Side-chain changes in a nanobody directed at an archaeal HIT domain-containing protein

The site on this archaeal HIT domain-containing protein poses a mixed chemical problem. A binder must cover a small hydrophobic patch, where a helix meets a strand, while accommodating the acidic and basic side chains around it.

Target sequence: MKTIFTEIIEGRIPCNLVYENDSVIAFLDINPASRGHTLLVPKEPVERIDQLSRDAAAELGAAIPKVCRAVMKATGAIAYNLIQNNGREAGMTVPHVHIHIIPRYPESSHSFTWNHGSLEQTEAAELAKSIKDSILD

Starting nanobody sequence: EVQLVESGGGLVQPGGSLRLSCAASGFRIRLAIMSWVRQAPGKGLEWIGRIYPSGDKDYNPSLQSLVTISRDNSKNTLYLQMNSLRAEDTATYYCARLLLITGKFDYWGQGTTVTVSS

All structures and outcomes here are computed, and none has been tested experimentally. Residues are numbered sequentially along each chain, without an antibody numbering scheme. Each variant is made from, and compared with, the current lead, initially the starting nanobody.

The S54V+L100H variant is predicted to lose much of its affinity. In the lead, Ser54 of CDR2 hydrogen-bonds to target Glu10, while Leu100 of CDR3 rests against target Ile9, Gly11 and Leu17. The variant cannot be placed reliably on the target. Losing the hydroxyl or putting a polar ring on the hydrophobic patch could each be responsible.

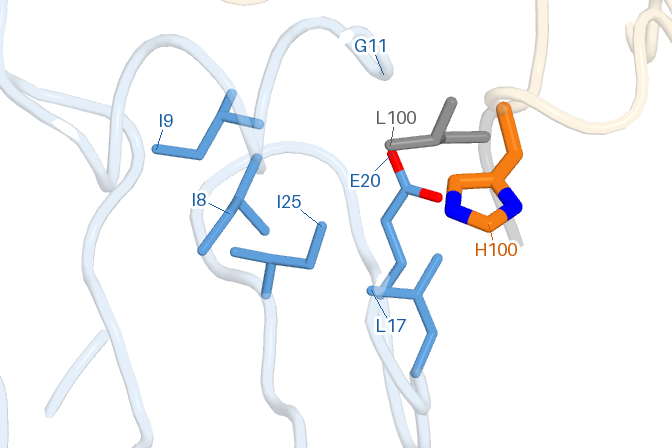
L100H overlaid on the earlier pose near target Ile9, Gly11 and Leu17, with the old side chain gray, the new one orange and target residues blue. In every panel, a dashed line is a polar contact in that particular model; the description keeps to bonds found in a majority of the models.

For F27N, predicted binding holds about steady, and the lead is unchanged. Phe27 of CDR1 lies against target Asp22, which the smaller asparagine only grazes. The aromatic contact therefore appears to contribute little.

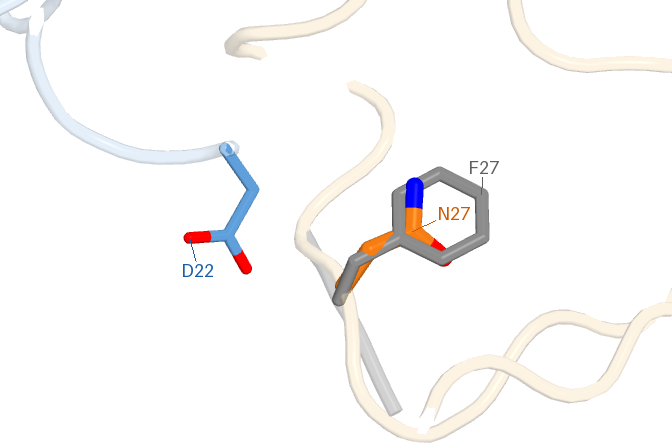
F27N beside target Asp22.

P53K is expected to weaken the complex severely. Pro53 of CDR2 sits against target Glu10, and with lysine no dependable binding arrangement emerges. Repulsion from nearby target Lys43 is one possible cause.

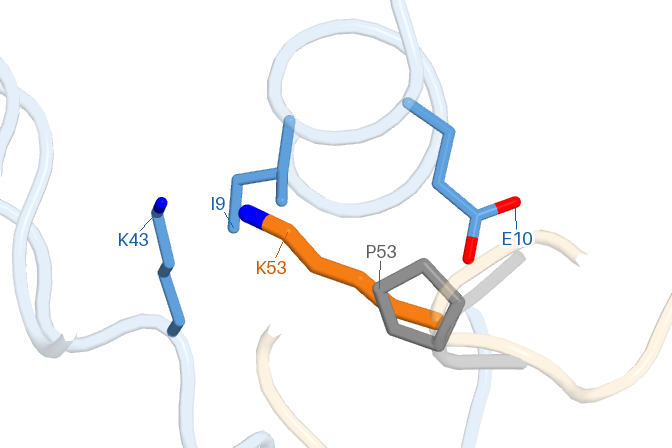
P53K overlaid on the earlier pose, with target Ile9, Glu10 and Lys43.

P53Q renders the binder stickier toward the target in the model and becomes the current lead. Glutamine reaches target Ile9 and makes a backbone hydrogen bond with Glu10, which proline only rested against. A neutral residue able to donate hydrogen bonds plausibly suits this helix end.

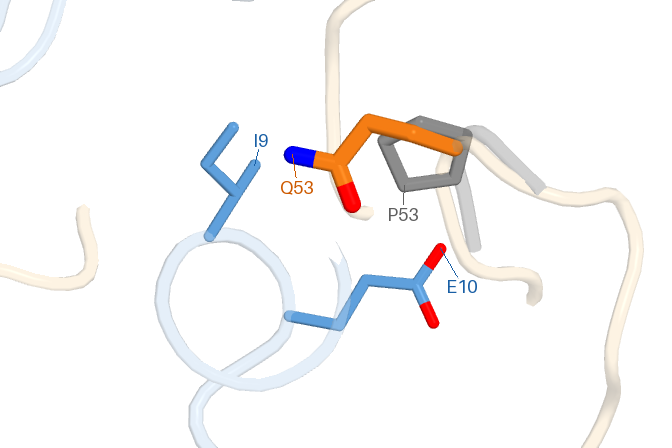
P53Q with target Ile9 and Glu10.

The R28T variant suffers a large loss of predicted affinity. Arg28 of CDR1 hydrogen-bonds to target Ser23, whereas the threonine variant has no well-defined position on the target. The short, branched side chain may lack the reach or alter the loop, but the contacts do not settle the cause.

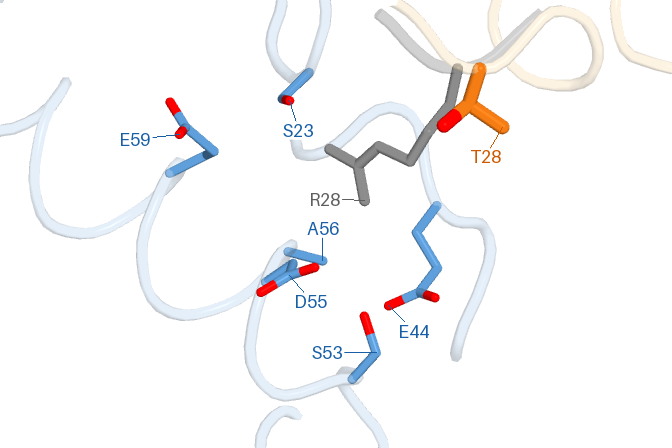
R28T with target residues including Ser23 and Glu44.

With D56Q, computed binding deteriorates sharply. Asp56 of CDR2 forms a salt bridge with target Lys2, although it also lies near the like-charged Glu10. The neutral amide yields no reliable complex, suggesting that the attraction is worth more than relief from the repulsion.

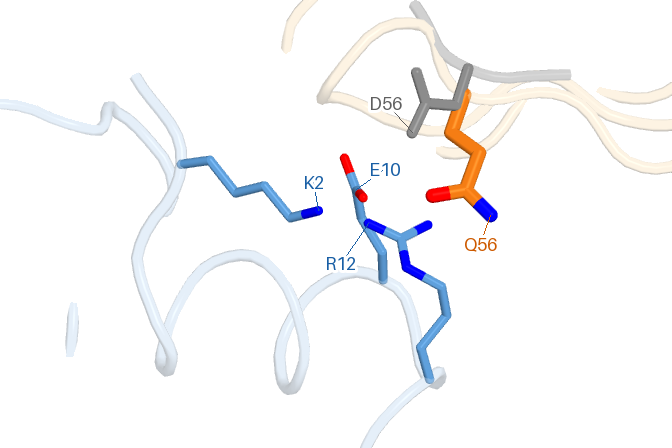
D56Q with target Lys2, Glu10 and Arg12.

R28Y+I101W is expected to weaken the complex greatly. In the lead, Arg28 bonds to target Ser23, and Ile101 of CDR3 lies along the target from Leu17 to Glu20, with a backbone hydrogen bond to Glu20. The variant's placement is uncertain. Tryptophan may be too bulky for this close approach, but neither change is tested alone.

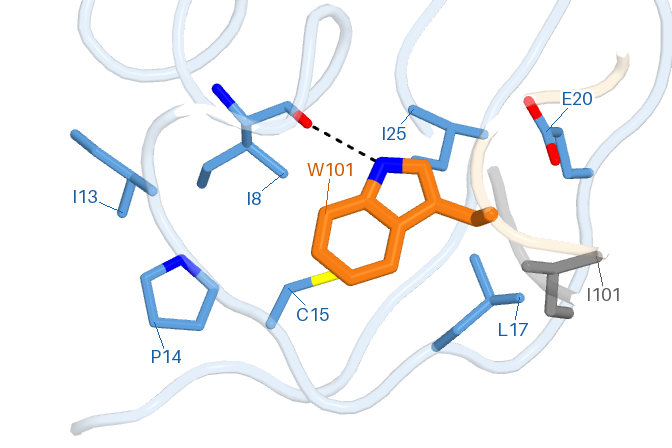
I101W with target residues including Ile8, Leu17 and Glu20.

Q53T+L100Q makes the modelled binder far less sticky, leaving no trustworthy interface. Both original residues touch target Ile9, and Leu100 also covers Gly11 and Leu17. Shortening one side chain and making the other polar could each undermine coverage of this patch.

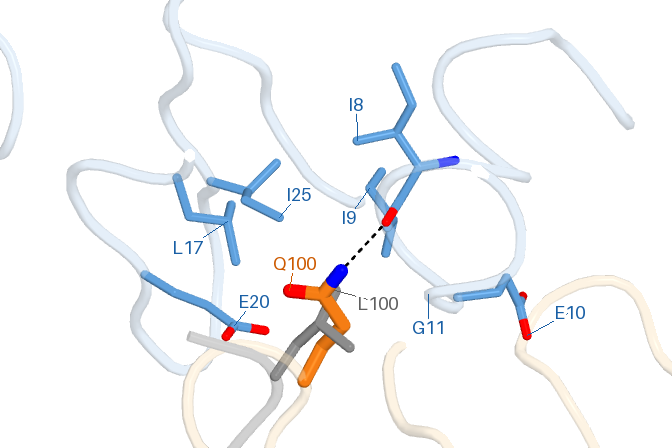
L100Q with target residues including Ile9, Gly11 and Leu17.

The D56R+I101W variant is predicted to lose affinity heavily and finds no settled position. Arginine puts a positive charge where Asp56 paired with target Lys2, and tryptophan again replaces the isoleucine lying along the target strand. Either could account for the loss.

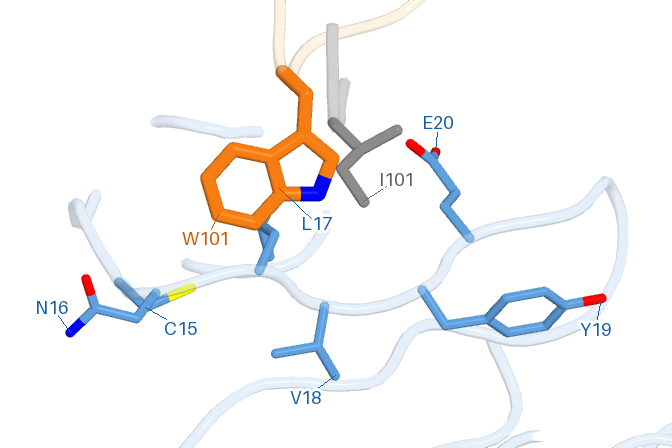
I101W overlaid on the earlier pose, beside target Cys15 through Glu20.

For L100Y, predicted binding deteriorates severely, and the new contacts cannot be assigned. Leu100 combines its contacts at target Ile9, Gly11 and Leu17 with a backbone hydrogen bond to Glu20. Since this change stands alone, it suggests that the patch suits a compact aliphatic group better than a large, hydroxyl-bearing ring.

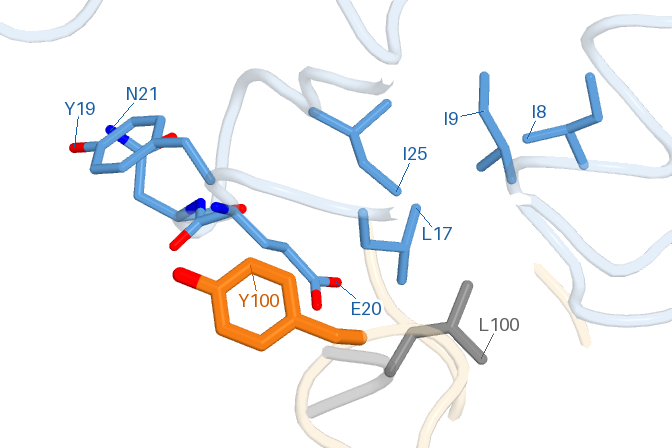
L100Y overlaid on the earlier pose, near target Ile9, Leu17 and Glu20.

R30Y+L100N is expected to leave the complex much weaker, with no credible docking arrangement. Tyrosine removes the charge that pairs Arg30 of CDR1 with target Glu44, while asparagine offers an amide to the patch that Leu100 covered. The two effects cannot be separated.

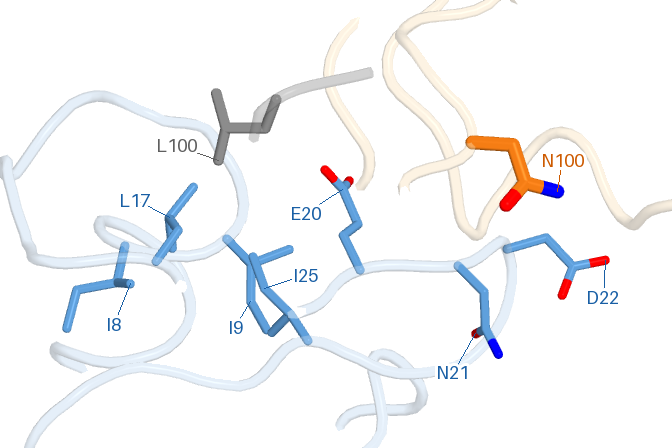
L100N overlaid on the earlier pose, near target Ile9, Leu17 and Glu20.

Y52E renders the binder far less sticky in the prediction. Tyr52 of CDR2 leans on target Glu10, and the glutamate variant cannot be positioned with confidence. Replacing the ring with a carboxylate next to another carboxylate probably introduces repulsion.

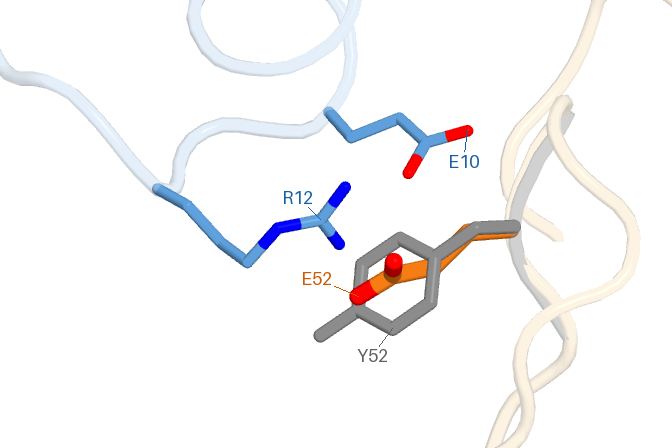
Y52E overlaid on the earlier pose, with target Glu10 and Arg12.

The Q53L variant loses predicted affinity. Leucine retains the contact with target Ile9 and the backbone hydrogen bond to Glu10, and adds packing against Glu10 and Lys43. The extra contact brings no net benefit, perhaps because a nonpolar side chain shields these charged groups from water.

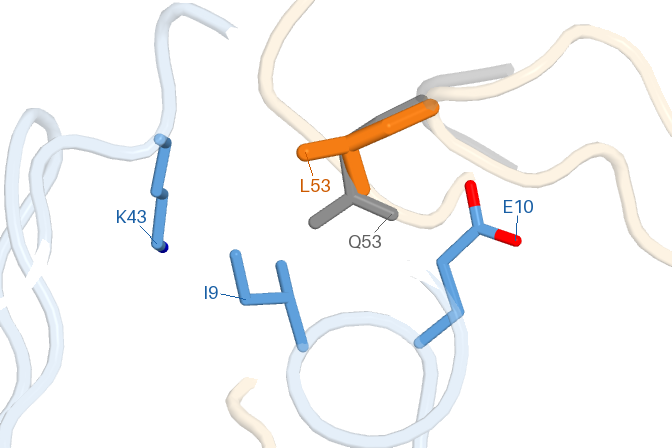
Q53L with target Ile9, Glu10 and Lys43.

With L99R, computed binding improves, and this change joins P53Q in the current lead. Leu99 of CDR3 simply rests against target Glu20. Arginine keeps that contact, forms salt bridges with target Glu20 and Asp22, and lies against Asn21 while hydrogen-bonding to its backbone. Matching this acidic stretch apparently outweighs the approach to positively charged target Lys43.

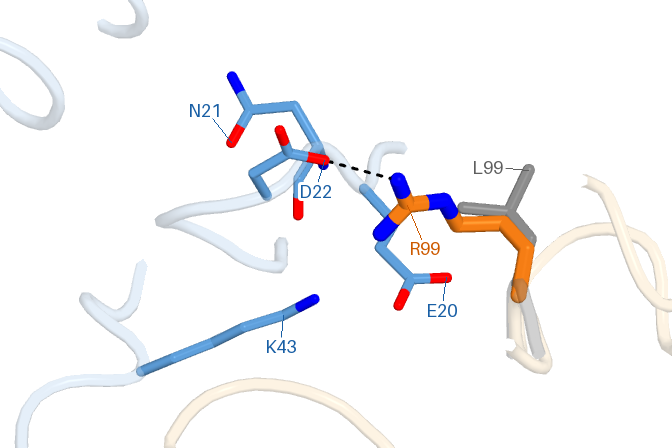
L99R with target Glu20, Asn21, Asp22 and Lys43.

R28P+Y52L is expected to strengthen the complex, and both changes are carried forward. Pro28 gives up the hydrogen bond to target Ser23 and makes no lasting contact, while Leu52 sits against target Glu10 as tyrosine did. Elsewhere, binder Asp58 gains a salt bridge with target Arg12, which also comes near the like-charged binder Arg50. CDR2 may have settled differently, but neither change can be credited alone. The Ser23 bond is dispensable here, so its loss is a doubtful explanation for R28T.

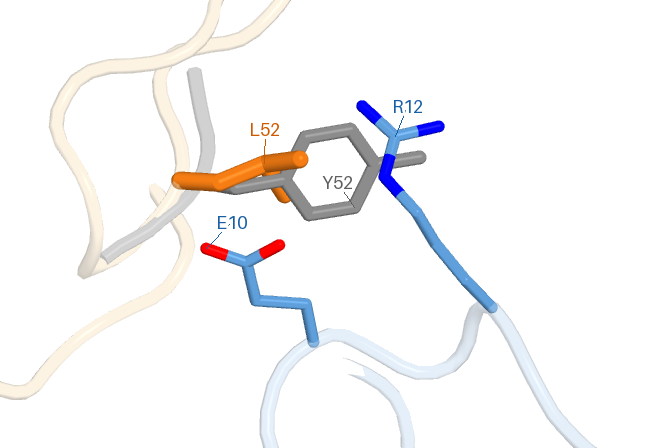
Y52L with target Glu10 and Arg12.

D56G makes the modelled binder less sticky. Glycine loses the salt bridge with target Lys2 and forms no persistent contact in its place. As with D56Q, the result points to a useful negative charge, although the penalty here is smaller.

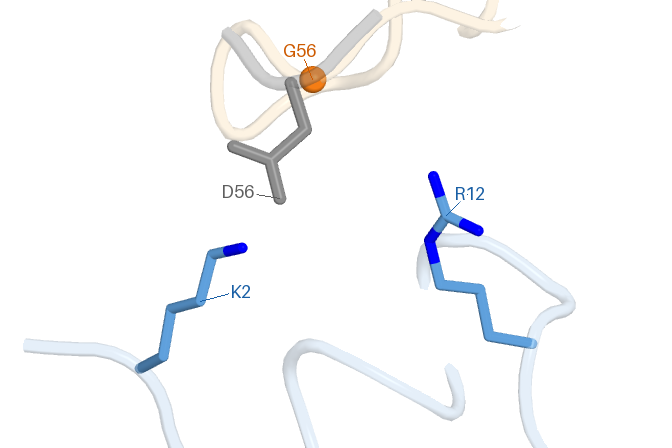
D56G with target Lys2 and Arg12.

The R99E+I101W variant shows a large drop in predicted affinity and has no reliable bound arrangement. Glutamate would face target Glu20 and Asp22, the carboxylates that Arg99 pairs with, and tryptophan may crowd the strand beside Ile101. Every variant containing I101W fares poorly, but each carries a second change.

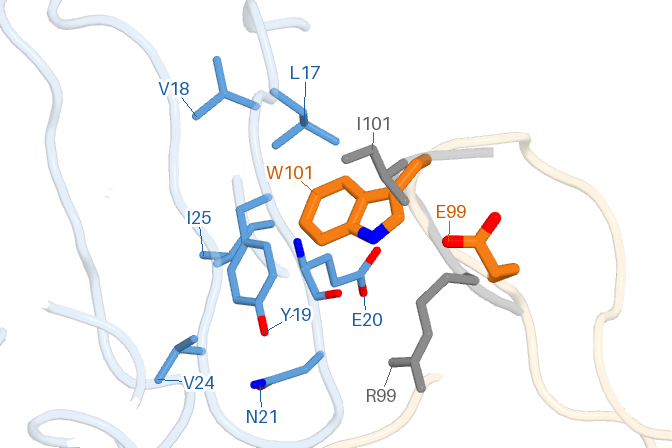
R99E+I101W overlaid on the earlier pose, near target Leu17 through Asn21.

For Q53P, predicted binding holds about steady, so the lead keeps glutamine. In this lead, Gln53 touches target Ile9 and hydrogen-bonds to its backbone, whereas the restored proline rests against Glu10. The earlier advantage of glutamine thus seems to depend on the rest of the interface.

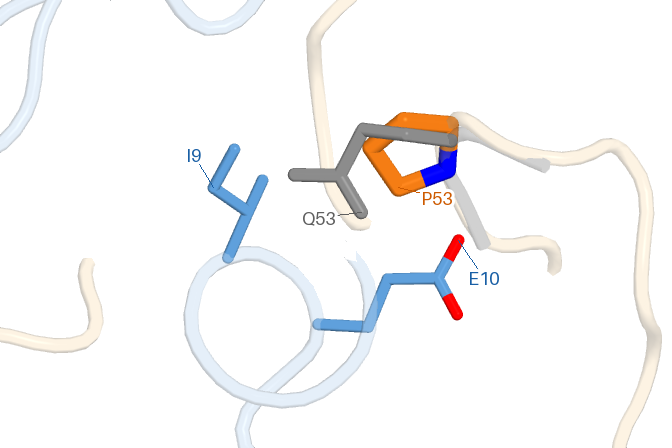
Q53P with target Ile9 and Glu10.

The best design overall carries R28P+Y52L+P53Q+L99R. It is predicted to bind far better than the starting nanobody, and its interface is modelled with confidence.

Final sequence: EVQLVESGGGLVQPGGSLRLSCAASGFPIRLAIMSWVRQAPGKGLEWIGRILQSGDKDYNPSLQSLVTISRDNSKNTLYLQMNSLRAEDTATYYCARLRLITGKFDYWGQGTTVTVSS

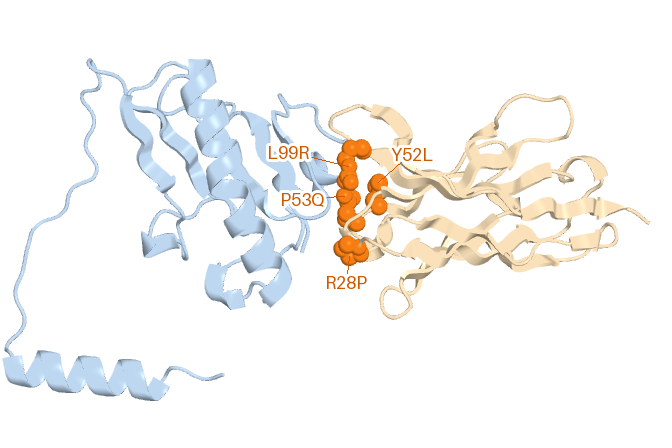
The final complex, with the target pale blue, the binder pale orange and the side chains changed by R28P+Y52L+P53Q+L99R as orange spheres.

Against this target, the predictions favor a CDR3 that sets a positive charge beside compact aliphatic side chains. Binder Arg97 and Arg99 meet the acidic Glu20 to Asp22 stretch, while Leu100 and Ile101 cover the patch around target Ile9 and Leu17 and make backbone hydrogen bonds with Glu20. Complementary charges surround this core, pairing binder Arg30 with target Glu44, Asp56 with Lys2, and Asp58 with Arg12.

Near target Glu10, the predictions favor neutral binder residues: leucine or tyrosine at 52, glutamine or proline at 53, and the retained hydrogen-bonding Ser54. Direct contacts from positions 27 and 28 appear dispensable, although threonine at 28 is poorly tolerated. The predictions disfavor glutamate at 52, lysine or leucine at 53, loss of the acid at 56, and tyrosine at 100. Other polar residues at 100, an acid at 99 and tryptophan at 101 also look unfavorable, though that evidence comes only from paired changes.